The site on this target, a DUF1161 domain-containing protein from Pseudomonadota, posed a mixed chemical problem. Valine and isoleucine side chains lay among lysines, an aspartate and several amides, so an antibody Fv had to cover greasy surface without leaving the neighbouring polar groups short of partners.

Target sequence: MRKLLLVLIPCGAAFAGSLDMSTLACKNLKINSATTLSDIQNNCVIKKQETAKGLYEVEFVNDATKKEVTCSFPSNDPKALLNSCK

Starting Fv: VH: QVQLQESGPGLVKPSETLSVTCTVSGGSISNSDVDWGWIRQPPGKGLEWIGSINYEGATLYNPSLKSRVTISVDTSKNQFSLKLSSVTAADTAVYYCARPGEGDKGGGGFNPSDAIAHWGQGTLVTVSS VL: DIQMTQSPSTLSASVGDSVTITCRASQSIVSRLAWYQQKPGKAPKLLIYKASNLQSGVPSRFSGSGSGTEFTLTISSLQPDDFATYYCQQLFQLPFTFGQGTKLEIK

Structure prediction before any mutation:
Amino acid sequence: MRKLLLVLIPCGAAFAGSLDMSTLACKNLKINSATTLSDIQNNCVIKKQETAKGLYEVEFVNDATKKEVTCSFPSNDPKALLNSCK
Amino acid sequence: QVQLQESGPGLVKPSETLSVTCTVSGGSISNSDVDWGWIRQPPGKGLEWIGSINYEGATLYNPSLKSRVTISVDTSKNQFSLKLSSVTAADTAVYYCARPGEGDKGGGGFNPSDAIAHWGQGTLVTVSS
Amino acid sequence: DIQMTQSPSTLSASVGDSVTITCRASQSIVSRLAWYQQKPGKAPKLLIYKASNLQSGVPSRFSGSGSGTEFTLTISSLQPDDFATYYCQQLFQLPFTFGQGTKLEIK
């Protein structure tokens, strides 16, 4: 008699924006999961920074498109790693 | 090297549109990944950043002026231009066109967060009845 | 907007003196600050970028320092050519605001 353990995988039905991370850049800085808050603050044209819902959000200009992108970080620590962008 | 020269009417009536054109020489707007800028200075006062444009026409504006300002580029004439609508006496200033960069650091892009290494001579625009 | 406050507003000095001009930001701008010199009837001239880097062709008697919210421009051994108005500019966050200026006058 085999009992099948049903592992509930959380269905993340979060609406993800279709941001193309492969072109997201500030000057020569390519922005990816290894990017720190300090990297953004030193290289990007910043429009706004604020704490929202326990995350530190930075709105800046994507130099590849000249359009605004908002990226979140776990805190305002300069070494905080990029969480996500929209 | 790159040279910038402003031109346009020196006198504008209140409520009308101020217009200044920057002619670029010694370099090409279409061959440069550069955000070309506008800065103004009222007589005897400090400097104010107005905005920027790149060769593709993408703009950034000072939020305090955004409702009245339009910056445009004409790569075929190697020029970029500023228009400011609904002017008042407070818009009387010397208008400078600007190129960011730390001088001859090499190729690649310069955005408006780079310091302004190249300034035009400036042109006074007076708003007066 | 990030407010940039220069001090002093006016500074009197003699040829050969050393002077320091201060620029304070209303919030951290990391090190994204420029210094400009302007003489009457002329466009500004870039002196210092990224707080401490000397622009090509600027004499080494000009130096910049600081980070975060407080920055200084130092001019050692003043020359007659140095009597001008000096502006700082933050390049961290739109709009890229300038200080109100410091006029350096001959005593």
């Amino acid at each position: 008699m085999r009992k099948l353990l049903l592992v509930l995988i959380p269905c993340g039905a979060a609406f993800a924006g279709s941001l193309d991370m492969s072109t997201l850049a500030c000057k020569n800085l390519k922005i990816n999961s290894a990017t720190t808050l300090s990297d953004i603050q030193n290289n990007c044209v910043i429009k706004k920074q604020e704490t929202a819902k326990g995350l530190y959000e930075v709105e800046f200009v994507n130099d590849a498109t000249k359009k605004e992108v908002t990226c979140s970080f776990p805190s305002n620590d300069p070494k905080a790693l990029l969480n996500s962008c929209k | 090297q790159v040279q910038l020269q402003e031109s346009g009417p020196g006198l504008v009536k209140p409520s009308e549109t101020l217009s200044v054109t920057c002619t670029v020489s010694g370099g090409s707007i279409s061959n440069s990944d550069v955000d070309w800028g506008w800065i103004r200075q009222p007589p005897g006062k400090g400097l104010e950043w107005i905005g920027s444009i790149n060769y593709e026409g993408a703009t950034l504006y000072n939020p305090s002026l955004k409702s009245r300002v339009t910056i445009s580029v004409d790569t075929s004439k190697n020029q970029f231009s500023l228009k400011l609508s609904s002017v008042t006496a407070a818009d009387t200033a010397v208008y400078y066109c600007a190129r960011p960069g730390e001088g001859d650091k090499g190729g690649g892009g310069f955005n408006p967060s780079d310091a302004i290494a190249h300034w035009g001579q400036g042109t006074l625009v007076t708003v007066s009845s | 907007d990030i407010q940039m406050t220069q001090s002093p507003s006016t500074l009197s000095a003699s040829v050969g003196d050393s002077v320091t001009i201060t620029c304070r930001a209303s919030q951290s701008i990391v090190s994204r600050l420029a210094w400009y010199q302007q003489k009457p009837g002329k466009a500004p001239k870039l002196l210092i970028y990224k707080a401490s880097n000397l622009q090509s062709g600027v004499p080494s008697r000009f130096s910049g320092s600081g980070s975060g919210t407080e920055f200084t421009l130092t001019i050692s051994s003043l020359q007659p050519d140095d009597f001008a108005t000096y502006y700082c500019q933050q390049l961290f966050q739109l709009p890229f605001t300038f200080g109100q200026g410091t006029k350096l006058e001959i005593k």

Nothing was measured in a lab: all structures and outcomes came from computational prediction. Numbering runs sequentially along each chain. Binder residues carry a VH or VL label, and unlabelled ones belong to the target. Each round altered the incumbent, meaning the best design so far, and was compared with it.

## Round 1: VH 35 and 58

The first variant had tryptophan in place of VH Asp35 (CDR-H1) and lysine in place of VH Ala58 (CDR-H2). The aspartate had formed a salt bridge with Lys66, and the alanine had rested against that same lysine.

It ranked far worse than the starting design, which stayed the incumbent. No reliable binding mode emerged. Removing the counter-charge to Lys66 while adding bulk and a positive charge nearby was a plausible cause.

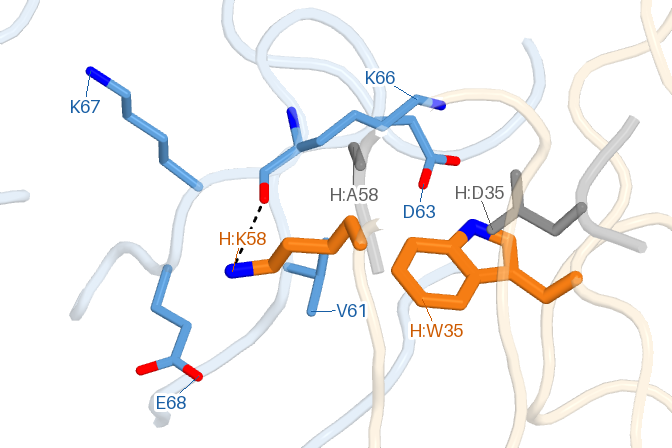
Tryptophan at VH 35 and lysine at VH 58 near Asp63 and Lys66, with old side chains gray, new ones orange and target residues blue. Each close-up shows one of several predicted models, with close polar atoms joined by dashes; some don't hold up in repeat predictions, and the text doesn't count them.

## Round 2: VH 114 and VL 92

Leucine went in place of VH Asp114 (CDR-H3), which had paired with Lys27, and glycine in place of VL Phe92 (CDR-L3), which had lain against Gln41, Ile46 and Gln49.

Predicted affinity fell sharply. The Fv docked differently, with the leucine against Ser33 and the glycine sharing a backbone hydrogen bond with Leu81. Losing a salt bridge and an aromatic contact together probably left too little to hold the original orientation.

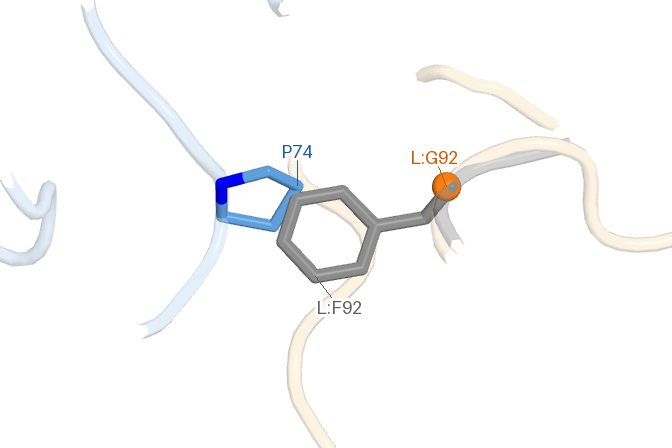
Glycine in place of VL Phe92 near Pro74, with the old binder superimposed on the new pose.

## Round 3: VH 35 and VL 92

Tryptophan in place of VH Asp35, the partner of Lys66, came up again, now with arginine in place of VL Phe92, the ring over Gln41, Ile46 and Gln49.

This pair was predicted to bind far worse, and the Fv could not be placed with confidence. Either the missing acid or a charged group over the nonpolar Ile46 could have been responsible.

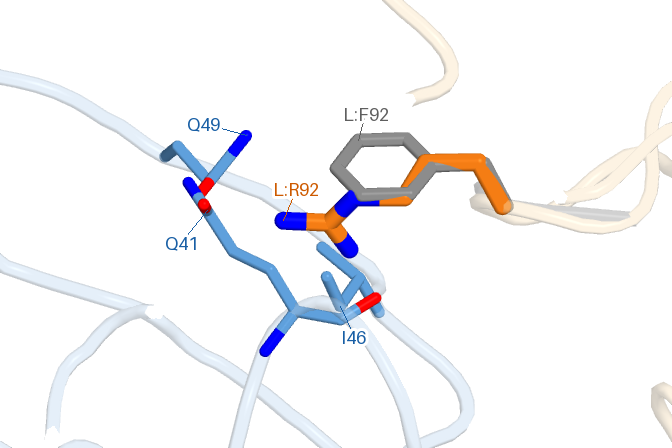
Arginine at VL 92 beside Gln41, Ile46 and Gln49, with the variant overlaid on the earlier pose.

## Round 4: VH 56 and 113

This round put arginine in place of VH Glu56 (CDR-H2), which had no consistent target contact, and aspartate in place of VH Ser113 (CDR-H3), which had only grazed Lys27, Asn43 and Val45.

The variant ranked better and became the incumbent. Neither new residue held a stable contact, and VH Asn111 stopped leaning on Lys27, so the contacts did not explain the gain. Longer-range attraction between the new aspartate and Lys27 was one possibility.

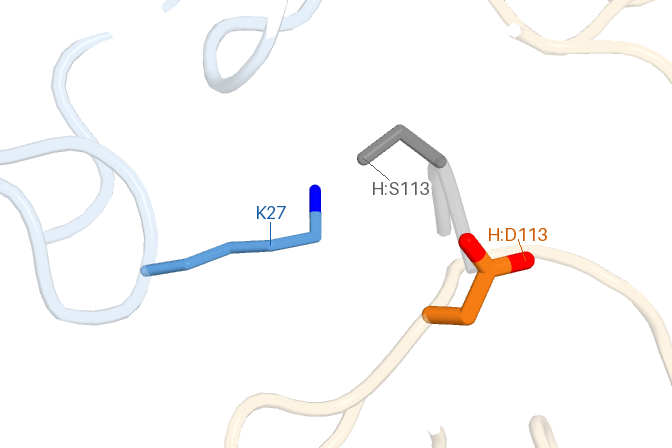
Aspartate in place of VH Ser113 near Lys27, with the old binder superimposed on the new pose.

## Round 5: VH 60 and 114

Next came valine in place of VH Leu60 (CDR-H2), which had touched Val61, and glutamate in place of VH Asp114, which had bridged to Lys27.

Together they were predicted to weaken binding greatly. The glutamate kept the salt bridge, while the valine met Lys66 instead of Val61. The shorter side chain may have uncovered hydrophobic surface, or the longer acid may have strained its loop to keep the pairing.

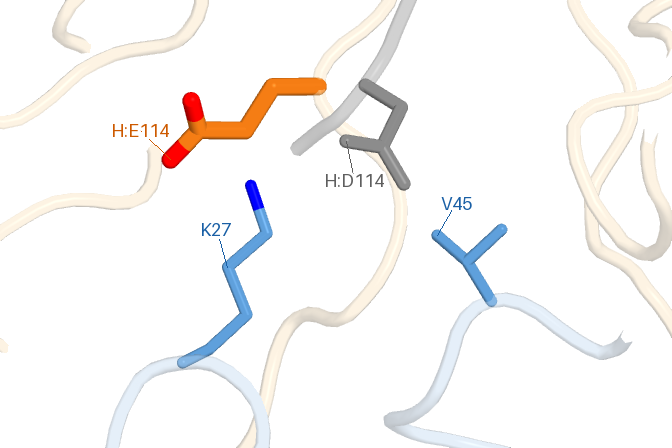
Glutamate in place of VH Asp114, shown with Lys27 and Val45.

## Round 6: VL 30 and 32

CDR-L1 received threonine in place of VL Val30 and tyrosine in place of VL Arg32. The valine had contacted Gln41. The arginine, though close to the positive Lys27, had touched Asn42 and hydrogen-bonded to the backbone of Gln41 and Cys44.

The design ranked far worse and gave no trustworthy complex. Arginine can donate hydrogen bonds to several carbonyls at once, an arrangement that tyrosine probably could not reproduce at this helix end.

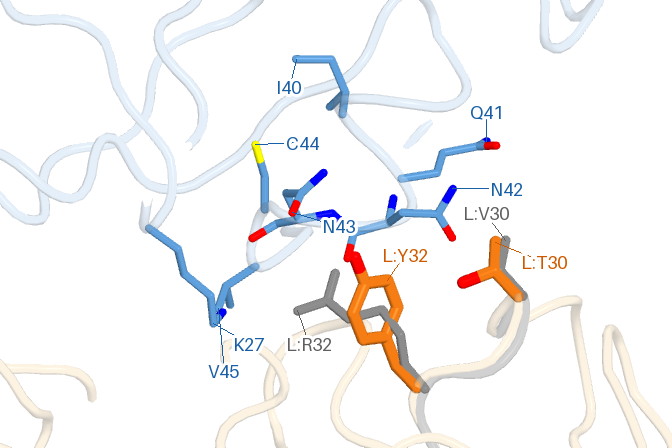
Threonine at VL 30 and tyrosine at VL 32 near Gln41, Asn42 and Cys44, with the variant overlaid on the earlier pose.

## Round 7: VH 111 and VL 94

Isoleucine was tried in place of VH Asn111 (CDR-H3), by then only brushing Asn28, along with arginine in place of VL Leu94 (CDR-L3). The leucine had sat against Val45 and Lys47 and made a backbone hydrogen bond with Ile46.

Predicted affinity fell a long way, and the docking was uncertain. A likely liability was the exchange of a hydrophobic partner for Val45 for a positive charge beside Lys47.

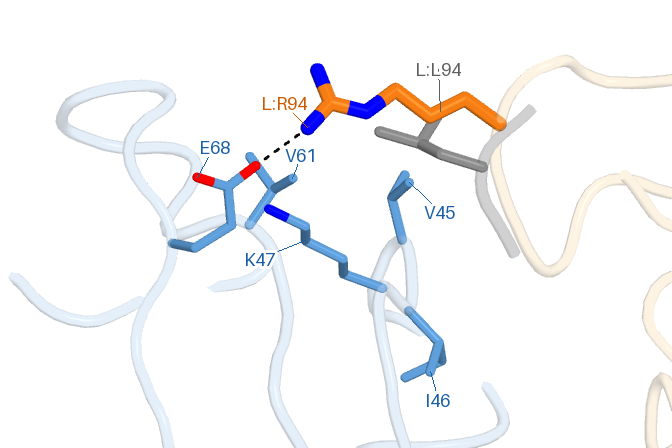
Arginine in place of VL Leu94, shown with Val45, Ile46 and Lys47.

## Round 8: VH 59 and VL 92

The changes were phenylalanine in place of VH Thr59 (CDR-H2), in marginal contact with Lys66, and glutamine in place of VL Phe92. The latter had covered Gln41, Ile46 and Gln49, its backbone bonded to that of Ile46.

The result ranked far worse, with no dependable structure to inspect. Glutamine may have been too polar to stand in for the ring, although the added bulk in VH could also have interfered.

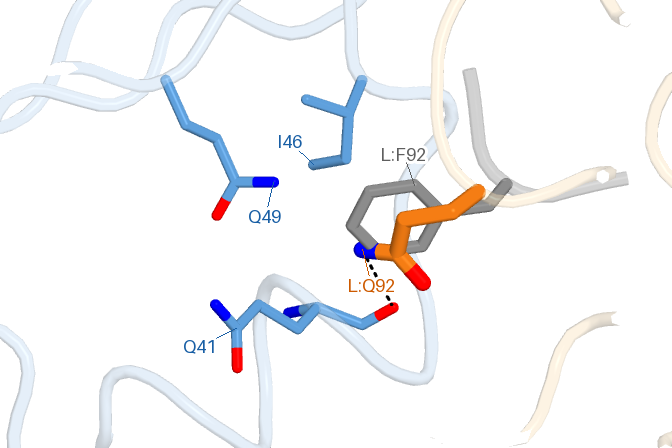
Glutamine in place of VL Phe92 beside Gln41, Ile46 and Gln49.

## Round 9: VH 111 and VL 30

Histidine went in place of VH Asn111, which had skimmed Asn28, and tyrosine in place of VL Val30, the neighbour of Gln41.

The variant was predicted to bind much worse. Yet the histidine reached Lys27, and the tyrosine both touched and hydrogen-bonded to Gln41. The contacts did not account for the loss, a reminder that extra interactions need not improve a design.

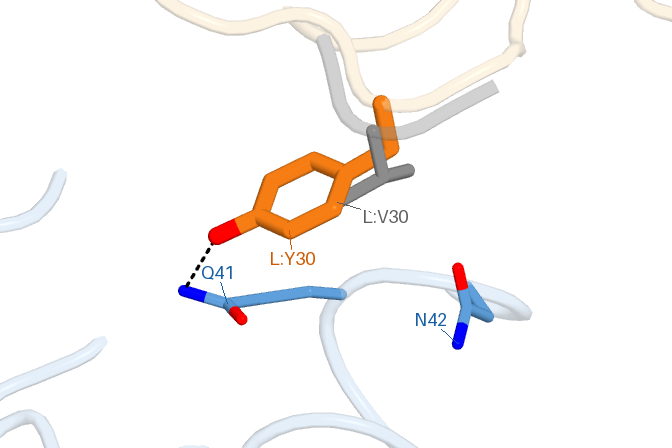
Tyrosine in place of VL Val30, shown with Gln41 and Asn42.

## Round 10: VH 111 and VL 93

Aspartate in place of VH Asn111, still at the fringe of Asn28, was combined with serine in place of VL Gln93 (CDR-L3), which had lain along Ile46 and Lys47.

Predicted affinity rose, and both changes were carried forward. The aspartate found no lasting partner, the serine kept only Ile46, and VH Pro112 gained contact with Asn28. VL Leu94 lost its Lys47 contact and its backbone bond to Ile46. More negative charge near a lysine-rich site may have helped, but the contacts offered no clear explanation.

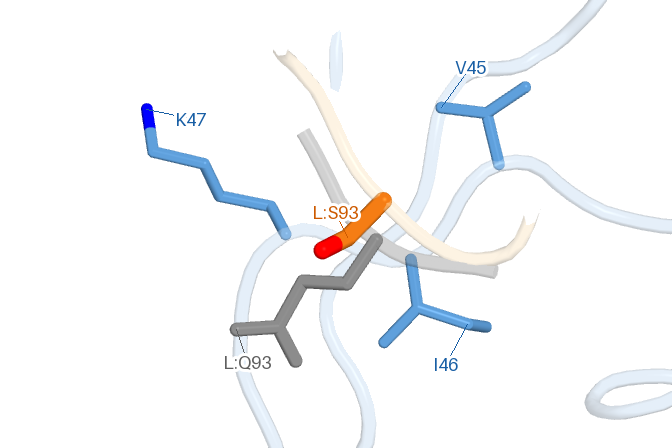
Serine in place of VL Gln93 beside Val45, Ile46 and Lys47.

## Round 11: VL 92 and 93

This variant carried leucine in place of VL Phe92 and threonine in place of VL Ser93. Both old residues had touched Ile46, with the phenylalanine also meeting Gln41 and bonding to the Ile46 backbone.

It ranked worse. Leucine preserved those interactions, threonine added Lys47, and VL Leu94 regained its backbone bond, while VH Leu60 lost a contact with Lys66. The loss was milder than in the other rounds that changed VL 92, suggesting that a nonpolar side chain could partly replace the ring.

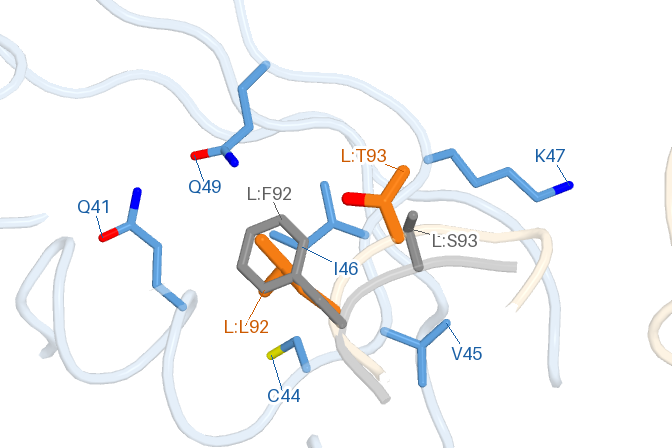
Leucine at VL 92 and threonine at VL 93, shown with Gln41, Ile46 and Lys47.

## Round 12: VH 60 and VL 94

Tyrosine was put in place of VH Leu60, which had contacted Val61 and Lys66, and glycine in place of VL Leu94, which had covered Val45.

The pair was predicted to weaken binding severely. The tyrosine reached Val45 and Val61, but the glycine scarcely met Val45 or Ile46. VL Ser93 traded its packing against Ile46 for a hydrogen bond to that residue's backbone. Glycine probably left a gap and loosened the loop, though the tyrosine may have contributed.

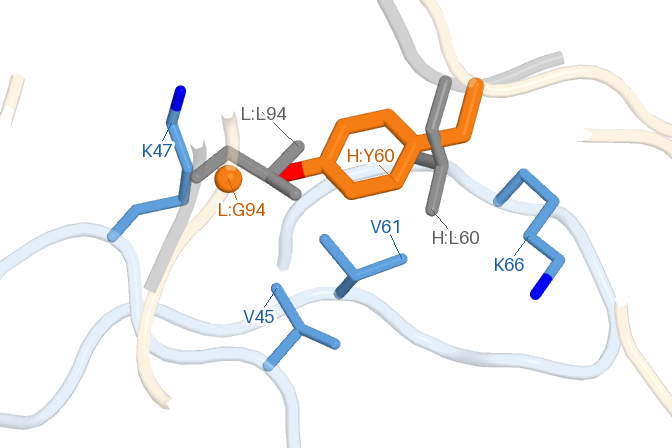
Tyrosine at VH 60 and glycine at VL 94 among Val45, Lys47, Val61 and Lys66.

## Round 13: VH 114 and VL 32

Glutamate returned in place of VH Asp114, the partner of Lys27, alongside proline in place of VL Arg32, which had touched Asn42 and held the backbone of Gln41 and Cys44.

The variant ranked far worse and had no convincing placement. Proline cannot donate those hydrogen bonds and may have distorted CDR-L1. The glutamate had now appeared in two large losses, but never alone.

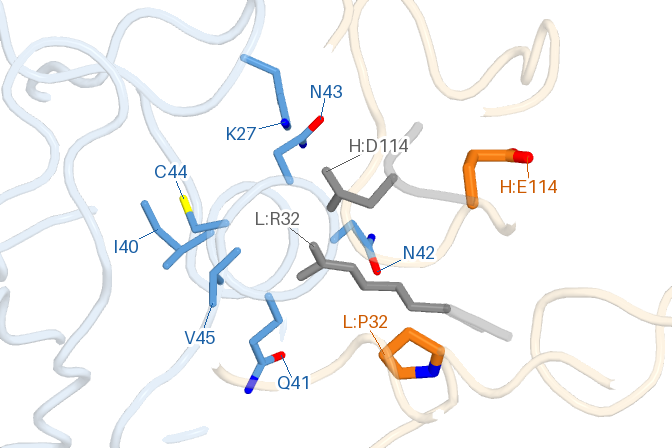
Proline at VL 32 and glutamate at VH 114, shown with Lys27, Gln41 and Cys44.

## Round 14: VH 102 and 112

CDR-H3 received phenylalanine in place of VH Glu102, which had no regular target partner, and serine in place of VH Pro112, which had rested on Lys27 and Asn28.

This design was predicted to bind better and took over as incumbent. The phenylalanine now lay against Lys27 and Asn28, the serine made no persistent contact, and VH Asp113 gained both packing and a salt bridge with Lys27. Plausibly the ring covered the lysine's hydrocarbon stem, while removing proline let the loop bring its acid closer.

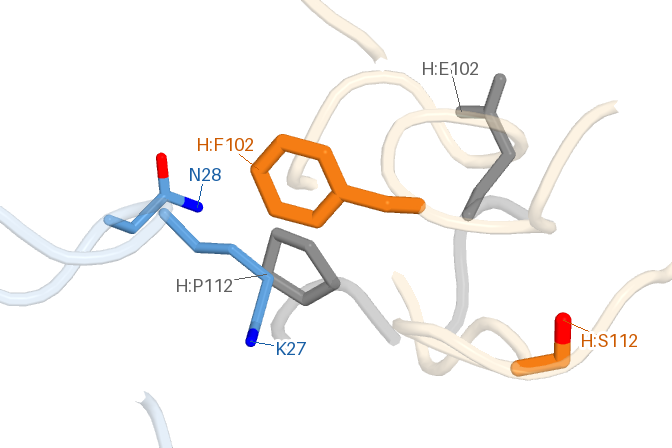
Phenylalanine at VH 102 and serine at VH 112, shown with Lys27 and Asn28.

## Round 15: VH 35 and 54

Glutamate went in place of VH Asp35, which had bridged to Lys66 while close to the negative Asp63. With it came lysine in place of VH Asn54 (CDR-H2), which had just reached Lys66.

Predicted affinity fell steeply. The glutamate kept both charged neighbours, the new lysine pressed against Lys66, and VH Asp113 lost its packing with Lys27. Repulsion between the lysines seemed the simplest reason, though the longer acid may also have fitted poorly.

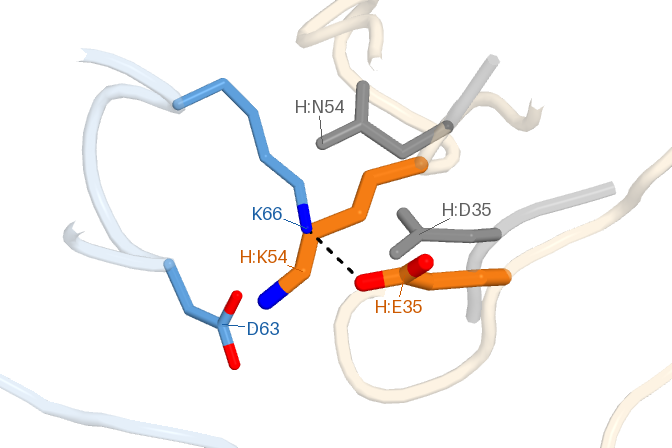
Glutamate at VH 35 and lysine at VH 54 beside Asp63 and Lys66.

## Round 16: VH 35 and VL 93

Asparagine was tried in place of VH Asp35, still paired with Lys66 near Asp63, and threonine in place of VL Ser93, which had touched Ile46.

The variant ranked far worse, and its binding mode was unresolved. Asparagine keeps aspartate's size without its charge, which pointed to the salt bridge. However, the threonine had also been part of the loss in round 11.

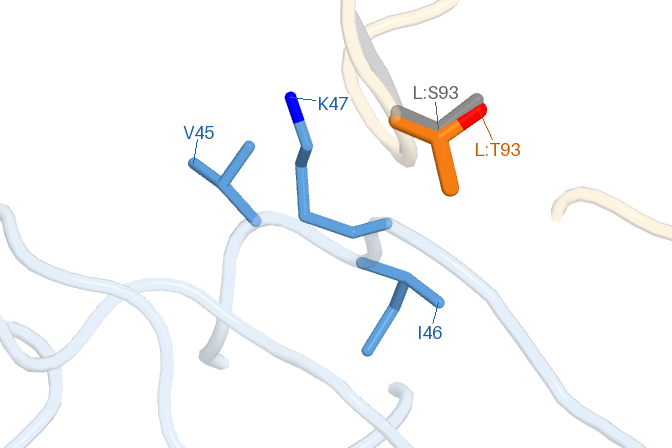
Threonine at VL 93 near Val45, Ile46 and Lys47, with the variant overlaid on the earlier pose.

## The resulting design

The round 14 design was the best overall and ranked far better than the start. It carried VH Arg56, Phe102, Asp111, Ser112 and Asp113, together with VL Ser93, and its interface was predicted with confidence.

Final Fv: VH: QVQLQESGPGLVKPSETLSVTCTVSGGSISNSDVDWGWIRQPPGKGLEWIGSINYRGATLYNPSLKSRVTISVDTSKNQFSLKLSSVTAADTAVYYCARPGFGDKGGGGFDSDDAIAHWGQGTLVTVSS VL: DIQMTQSPSTLSASVGDSVTITCRASQSIVSRLAWYQQKPGKAPKLLIYKASNLQSGVPSRFSGSGSGTEFTLTISSLQPDDFATYYCQQLFSLPFTFGQGTKLEIK

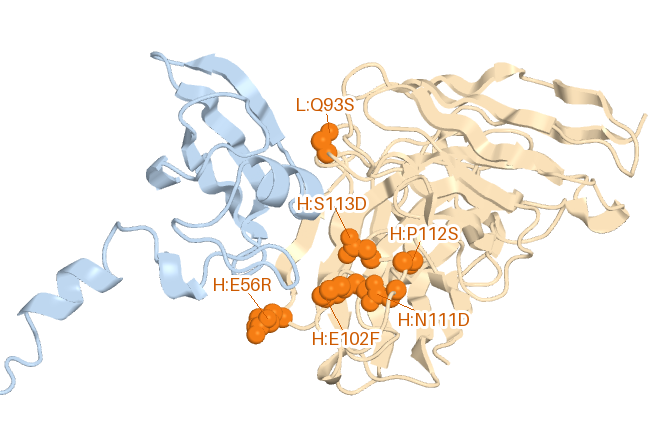
The whole final complex, with the target pale blue, the binder pale orange and side chains that differ from the start as orange spheres.

## What the predictions favored

The predictions favored short acids facing the target's lysines: VH Asp35 at Lys66, and VH Asp113 and VH Asp114 at Lys27, with VH Phe102 alongside. They favored nonpolar cover elsewhere, from VL Phe92 on Gln41 and Ile46, VL Leu94 and VL Phe96 on Val45, and VH Leu60 on Val61. VL Arg32 supplied hydrogen bonds to the target backbone, while compact residues sat at VL 30, VL 93 and VH 58.

Changes always came in pairs, so individual preferences remained inferences. The things to avoid appeared to be positive charge beside Lys66 or Lys47, neutralizing or lengthening the bridging acids, shrinking the hydrophobic anchors and replacing VL Arg32. Every predicted gain left those anchors intact and changed a CDR-H3 position that had made little or no contact.